User: The target is an acetyltransferase from Pontibacillus halophilus.

Target sequence: METKRLILRYFRREDAKRLQEIYHNKKVASTTTIPYPYTIEDATNWIESHEELIEYGGLIPYAIVLKTENRLIGSISLRIHVGQWKGELAAVIDEEYWGKGYGTEAAKACLDEAFSEKGINKVFAQAIGSNHPSIETIKKIGMKLDGSLRQDLWHDGQFKDVLIFSILKREWESEGN

Starting minibinder: MTPAELKRAILAEYPDAPTDFVDWLFDFIEYFADRDPETSERLNAFAERLFESGKLRDVIYHNNGKLN

This is the structural model for those sequences.
């Protein structure tokens, strides 16, 4: 799948080293549940888990490749609740590439696929309540707040709020998609 | 193991981990239980293989459903 600046493709085993470089980052760990340190073995095991989940329609895990550099700059995935026609969106962008709209561009492409090709009714995403950059991206892709789960996550030695946002197929279509 | 027994064993092994991937995976397995039992069995075997090898930990923490 292609966008203006990006290629979205399944991961290859060879991506593990570059994925490790992106994920072995304290700022990434502080806004996700990704472990720190993050190793090549962690990346390899995660990539190897994809085949069966893809085959049975449970996961769509994309490597985000920047066309101009031919370089992996992140990941975006849709985890499918098959019996509820609902997808959960997750993404990580290399810190070096933050603030350039790549996350928004990738997310919009995944929403397009989910609603046009996968028969999905709803896509949702979660953010830690203090993660304002992630929340800004979520709002830019057209998601609306569904709710706040107060102190739902024990993370980094603190109870954190988790915000849940979503977008419906009919809302995506009404915006010219 | 049965899906229920396996889920309990996984949650007992990783009591401090986020449960969202495990909950999703076993809902996914259960969705197929009556609809496509062969798929349900293959997914359960996949989960059991990852658990017994210790690789499941790396998947549980990675699939958290958050944007960054």

Advisor: Every structure and outcome here is computed, so each verdict reflects a prediction and not a laboratory measurement.

User: Is the interaction with the target likely to be reinforced by L43D?

Advisor: No, it is likely to be severely undermined. L43, in the binder's third helix, rests against the target's Y56. With aspartate there, the complex has no reliable predicted arrangement. A charge probably sits poorly beside that aromatic ring. The starting design remains the reference, the best so far.

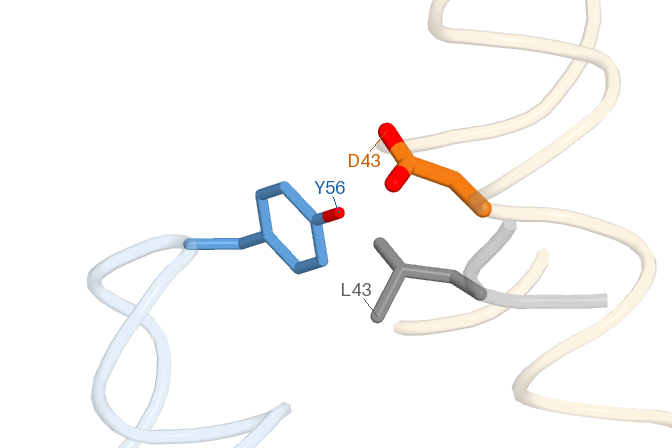
L43D overlaid on the earlier design's pose near Y56, with the old side chain gray, the new one orange and the target blue. In every panel, a dashed line is a polar contact in that particular model; some don't hold up in repeat predictions, and the text doesn't count them.

User: Does W24H compromise binding relative to the reference?

Advisor: Yes, it is predicted to. W24, in the second helix, spans the target's L53, G58, R79 and H81 and hydrogen-bonds to the I80 backbone. Histidine keeps that bond but no longer reaches L53 or G58, suggesting that the larger ring matters. W24 stays.

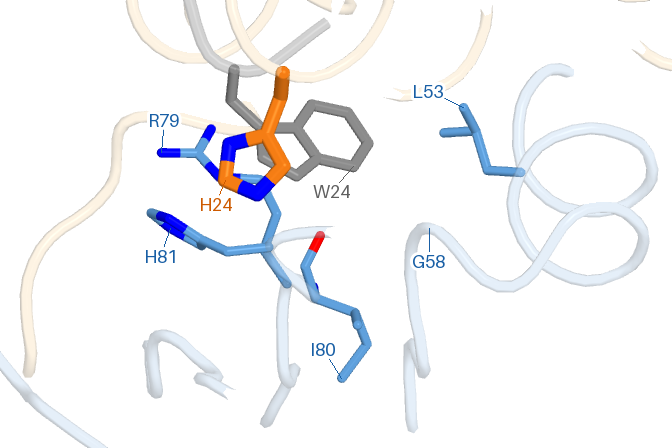
W24H with the target's L53, G58, R79, I80 and H81.

User: Suppose T39F and N63I were present. Would this become a poorer binder?

Advisor: Yes, a much poorer one in the prediction. F39 touches the target's Y56, as threonine does. In the fourth helix, N63 hydrogen-bonds to the target's W46 and, through its backbone, to R79, whereas I63 finds no lasting partner. That loss is a plausible cause, though the replacements are not tested apart. Neither is kept.

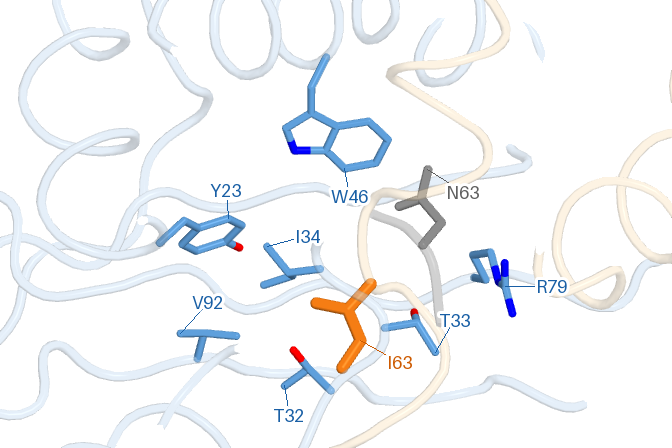
N63I amid target residues including T33, W46 and R79.

User: Determine whether binding rises after N64Q.

Advisor: No, predicted binding stays flat. The longer amide still touches the target's T33 but loses the hydrogen bond to it, so that bond appears dispensable. The reference is unchanged.

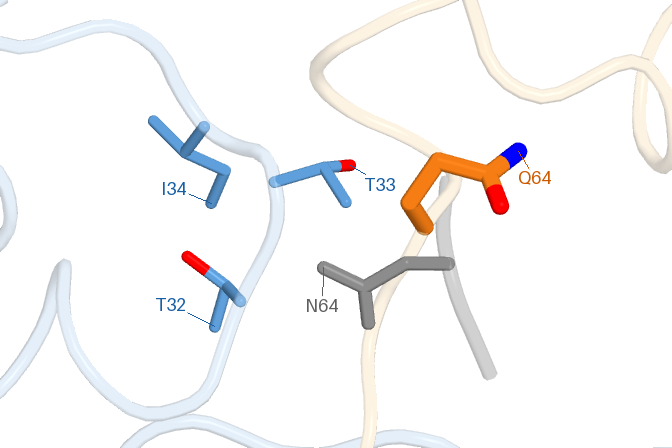
N64Q beside the target's T32, T33 and I34.

User: Are F28L and N68D likely to reinforce the interaction?

Advisor: No, they likely leave it as is. Leucine in the second helix keeps the target's G57 and V82 but gives up Y56 and G58. At the binder's tip, D68 preserves the contacts with the target's T31, A91 and V92 and adds a backbone hydrogen bond to S134. The effects may be small or may cancel, and neither replacement is adopted.

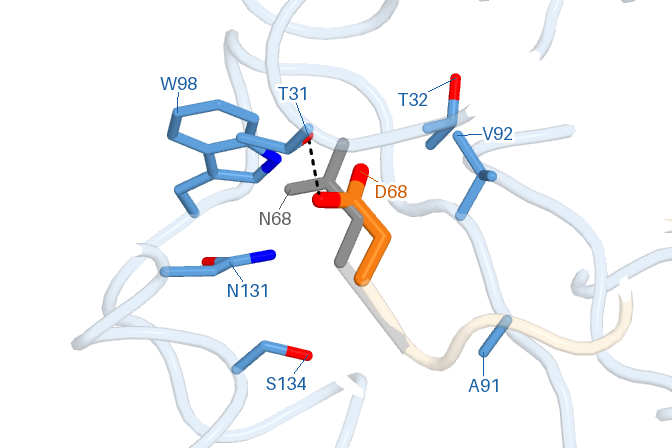
N68D with target residues including T31, A91, V92 and S134.

User: Do F46Q, D58S and N64S together compromise binding?

Advisor: No, they are a large predicted improvement. The binder's D58 sits close to the target's D42, pairing like charges. Serine removes that repulsion and hydrogen-bonds to both D42 and N45. Q46 gives up the target's L53 but bonds to the S49 backbone, while S64 bonds to T33 through its own backbone. Charge relief is an appealing explanation, although no replacement is isolated. This candidate becomes the reference.

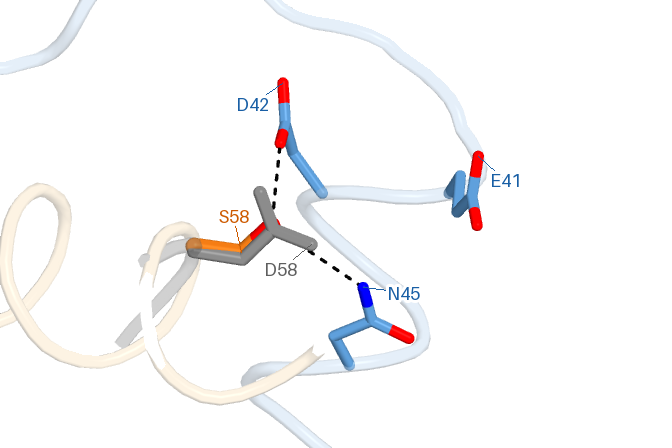
D58S facing the target's E41, D42 and N45.

User: Suppose F21H, F28Y and F32Y were present. Would the binder be poorer?

Advisor: Yes, it is expected to be far poorer. All lie in the second helix. H21 still touches the target's R79. Y28 gains hydrogen bonds to the G57 and I80 backbones but loses L53, and Y32 leaves Y56 and only grazes V82. The salt bridge from the binder's D20 to R79 also disappears. The new bonds apparently cannot offset these shifts, and the set is dropped.

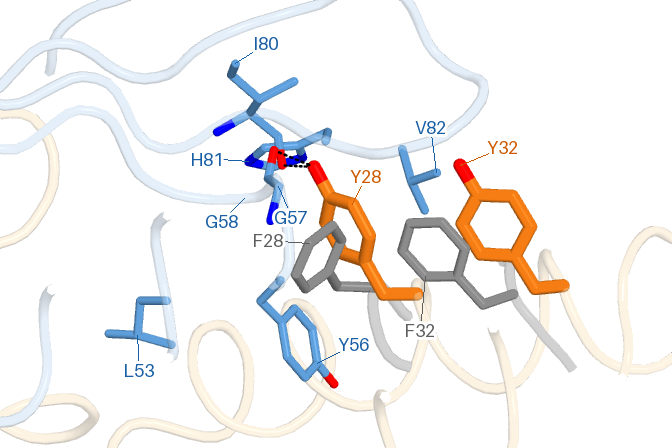
F28Y and F32Y with target residues including L53, Y56, G57, I80 and V82.

User: Determine whether binding rises after F32Y alone.

Advisor: No, it stays level in the prediction. Tyrosine keeps the contact with the target's Y56 and adds a hydrogen bond to its backbone, to no evident benefit. The previous loss therefore probably involves F21H, F28Y or the combination. F32 stays.

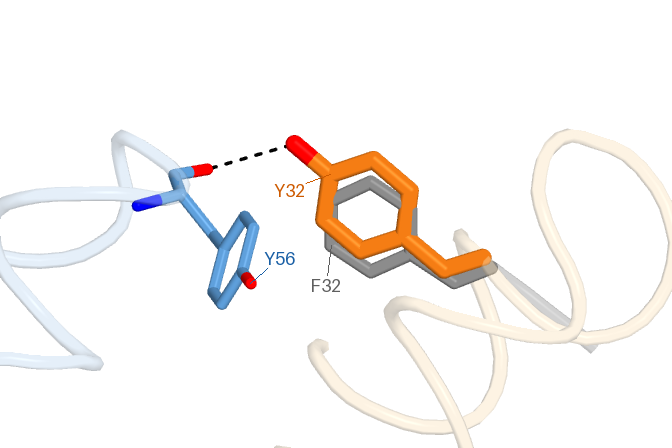
F32Y next to the target's Y56.

User: Is the interaction likely to be reinforced by T39R and Y61E?

Advisor: No, it is likely undermined. R39 stays against the target's Y56 and bonds to its backbone. In the fourth helix, Y61 rests on the target's P35, while glutamate merely brushes T33, I34 and P35. Aromatic rings suit proline, so losing this one may be the cost, though R39 could contribute. Neither is retained.

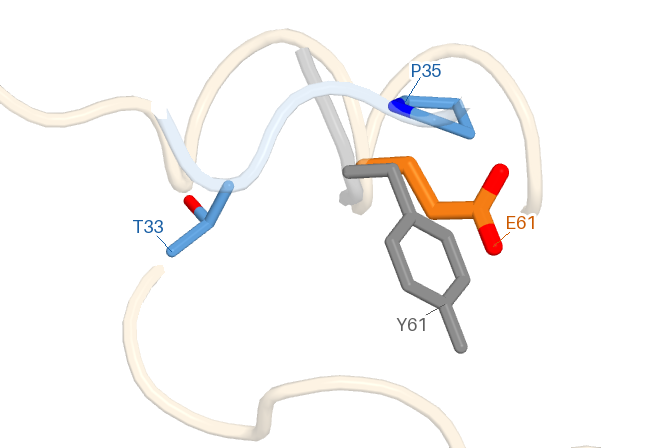
Y61E near the target's T33 and P35.

User: Do L43Q and K66I compromise binding relative to the reference?

Advisor: Yes, the prediction is weaker. Q43 bonds to the target's Y56 backbone but loses E52. In the binder's tail, I66 trades the target's Q126 and A127 for T31, T32, I128 and a backbone bond with A91. The binder's W24 and F28 both lose L53, so a disturbed hydrophobic patch may be responsible. The reference stands.

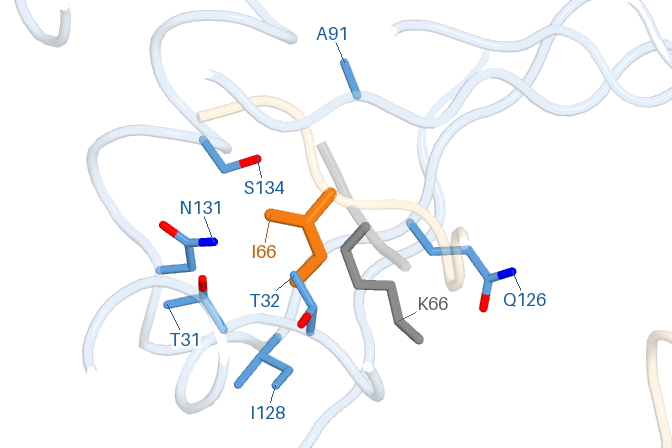
K66I among target residues including T31, T32, A91, Q126 and I128.

User: Suppose W24D and L43N were present. Would this be a poorer binder?

Advisor: Yes, far poorer by prediction. D24 forms a salt bridge with the target's R79, but abandons L53, G58, I80 and H81 and approaches the negative E88. N43 keeps Y56 and loses E52. Both swap a hydrophobic side chain for a small polar one, and the salt bridge seems inadequate compensation. Both are discarded.

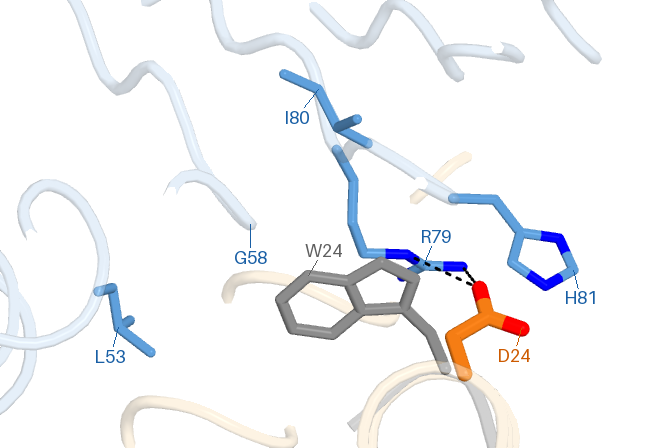
W24D with the target's L53, G58, R79, I80 and H81.

User: Determine whether binding rises after F28E.

Advisor: Yes, predicted binding rises. F28 lies across the target's L53, Y56, G57, G58 and V82. Glutamate retains only Y56 and V82, but hydrogen-bonds to Y56 and to the V82 backbone. Nearby, the binder's F21 picks up L53 and its F32 picks up V82. This site seems to reward a flexible side chain that bonds to those particular partners. E28 joins the reference.

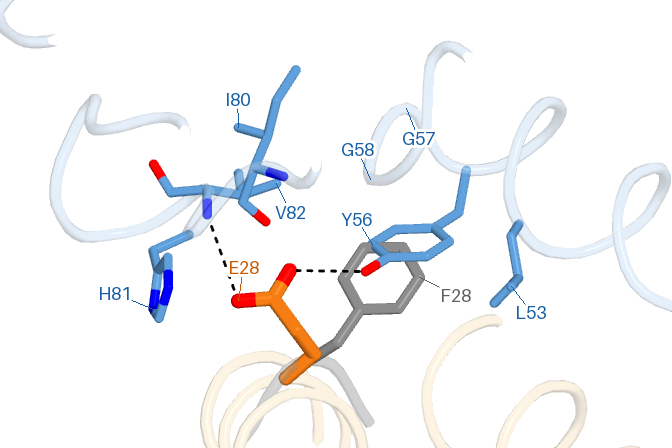
F28E with target residues including L53, Y56, G57, G58 and V82.

User: Are E28Q, K66L and L67F likely to reinforce the interaction?

Advisor: No, they likely leave it about the same. Q28 makes the same hydrogen bonds as glutamate, hinting that the charge is not essential. L66 adds the target's T32. F67 occupies leucine's pocket, lined by the target's L89, A90, A91, A125 and I138, and adds T137 and a backbone bond with Q126. The contacts do not explain why these additions bring no gain. None is carried forward.

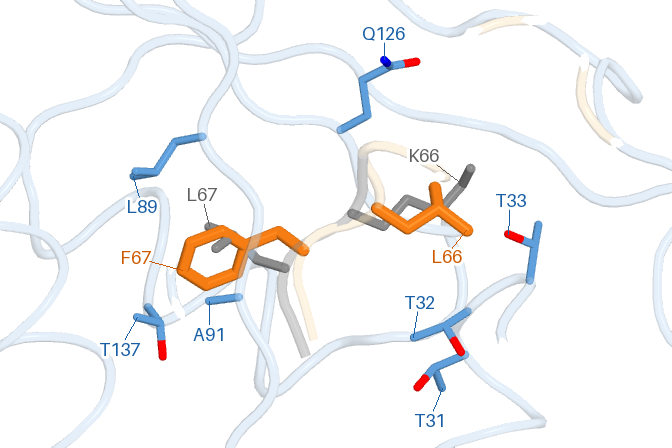
L67F and K66L with target residues including T32, L89, A91, Q126 and T137.

User: Do W24F, R57M and L67V compromise binding?

Advisor: Yes, they are predicted to weaken it. F24 lacks the ring NH that can bond to the target's I80 backbone, and it loses L53 and G58. Binder position 57 has no stable contact either way. V67 gains backbone bonds but falls short of the target's L89, A90 and A91. Smaller side chains at 24 and 67 plausibly leave both sites underfilled. The reference holds.

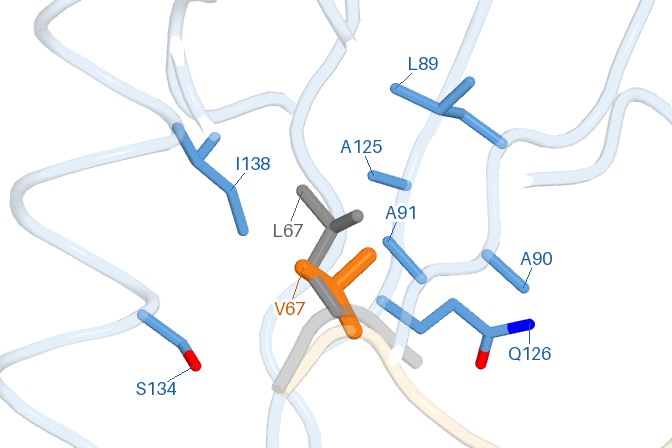
L67V with target residues including L89, A90, A91, A125 and I138.

User: Suppose E28Y and S64H were present. Would the binder become poorer?

Advisor: Yes, it is modelled as much poorer. Y28 covers the target's Y56, G57, G58 and V82 without glutamate's hydrogen bonds. S64 only skims the target's T32 and T33, whereas the bulkier histidine reaches A90. The lost bonds may matter, but H64 cannot be cleared of blame. Neither is kept.

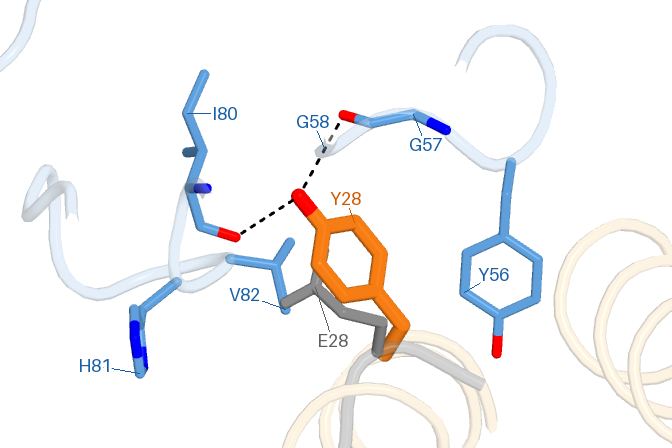
E28Y with target residues including Y56, G57, G58 and V82.

User: Determine whether binding rises after Q46F and L67F.

Advisor: Yes, it is predicted to rise. F46 restores the original ring against the target's S49, E52 and L53, giving up the bond to the S49 backbone. F67 again extends to T137 and bonds to the Q126 backbone. Added hydrophobic surface may help at either site, but L67F earlier came in a candidate with no gain, so credit stays with the pair. Both enter the reference.

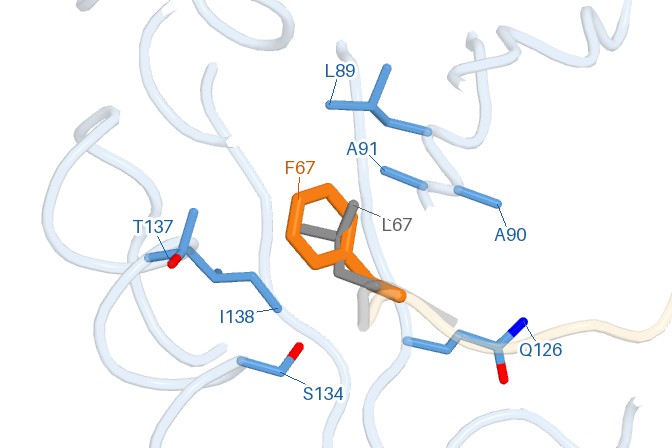
L67F with target residues including L89, A91, Q126, T137 and I138.

User: Is the interaction likely to be reinforced by F21H, Y61H and F67L?

Advisor: No, it is likely undermined. H21 exchanges the target's L53 for a hydrogen bond to R79, and H61 still rests on P35. L67 loses A125, T137 and the backbone bond with Q126. This fits a preference for larger nonpolar surfaces, without showing which replacement matters most. The reference is unchanged.

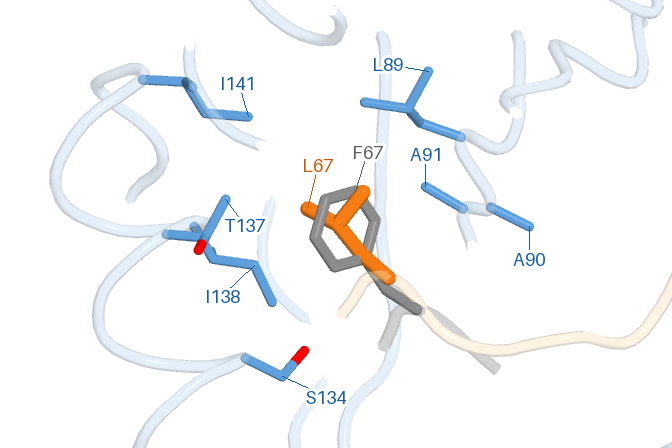
F67L with target residues including L89, A91, T137 and I138.

User: Do F32I, L43F and S58L compromise binding relative to the reference?

Advisor: Yes, severely, according to the prediction. I32 keeps the target's Y56 but loses V82. F43 spreads onto E52 and L53, while the binder's W24 and T39 lose Y56, perhaps through crowding. L58 touches the target's Y38 and D42 but cannot make serine's hydrogen bonds to D42 and N45, probably a poor exchange on so polar a surface. All are rejected.

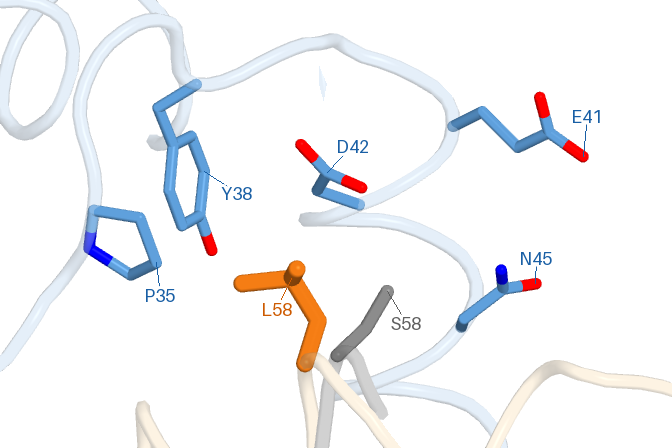
S58L with target residues including Y38, D42 and N45.

User: Which design is best overall?

Advisor: The reference that took in Q46F and L67F. It differs from the start by F28E, D58S, N64S and L67F, and is predicted to bind far better, with a confidently modelled interface.

Final sequence: MTPAELKRAILAEYPDAPTDFVDWLFDEIEYFADRDPETSERLNAFAERLFESGKLRSVIYHNSGKFN

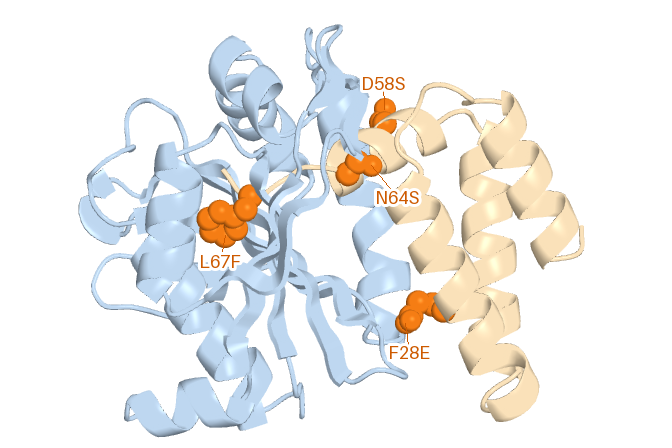
The whole final complex, with the target pale blue, the binder pale orange and side chains that differ from the start as orange spheres.

User: What does this target want from a binder?

Advisor: The predictions favor a hydrophobic cluster around the target's L53 and Y56. Tryptophan at binder position 24 supplies both breadth and a bond to the I80 backbone, supported by leucine at 43 and rings at 21, 32 and 46. Position 28 does well with glutamate, and possibly glutamine, bonding to Y56 and V82.

Along the fourth helix, they favor a small, neutral hydrogen-bonding residue at 58 facing the target's D42 and N45, tyrosine at 61 against P35, and asparagine at 63 near W46. Position 64 accommodates serine, asparagine or glutamine. In the tail, phenylalanine at 67 suits the pocket between the target's L89 and I138, with backbone bonds holding the chain alongside.

The clearest things to avoid are shrinking W24 and putting a charge at 43. On the weaker evidence of combined replacements, the predictions also disfavor other changes to L43, histidine at 21, tyrosine at 28, acidic or bulky nonpolar residues at 58, and a smaller side chain at 67.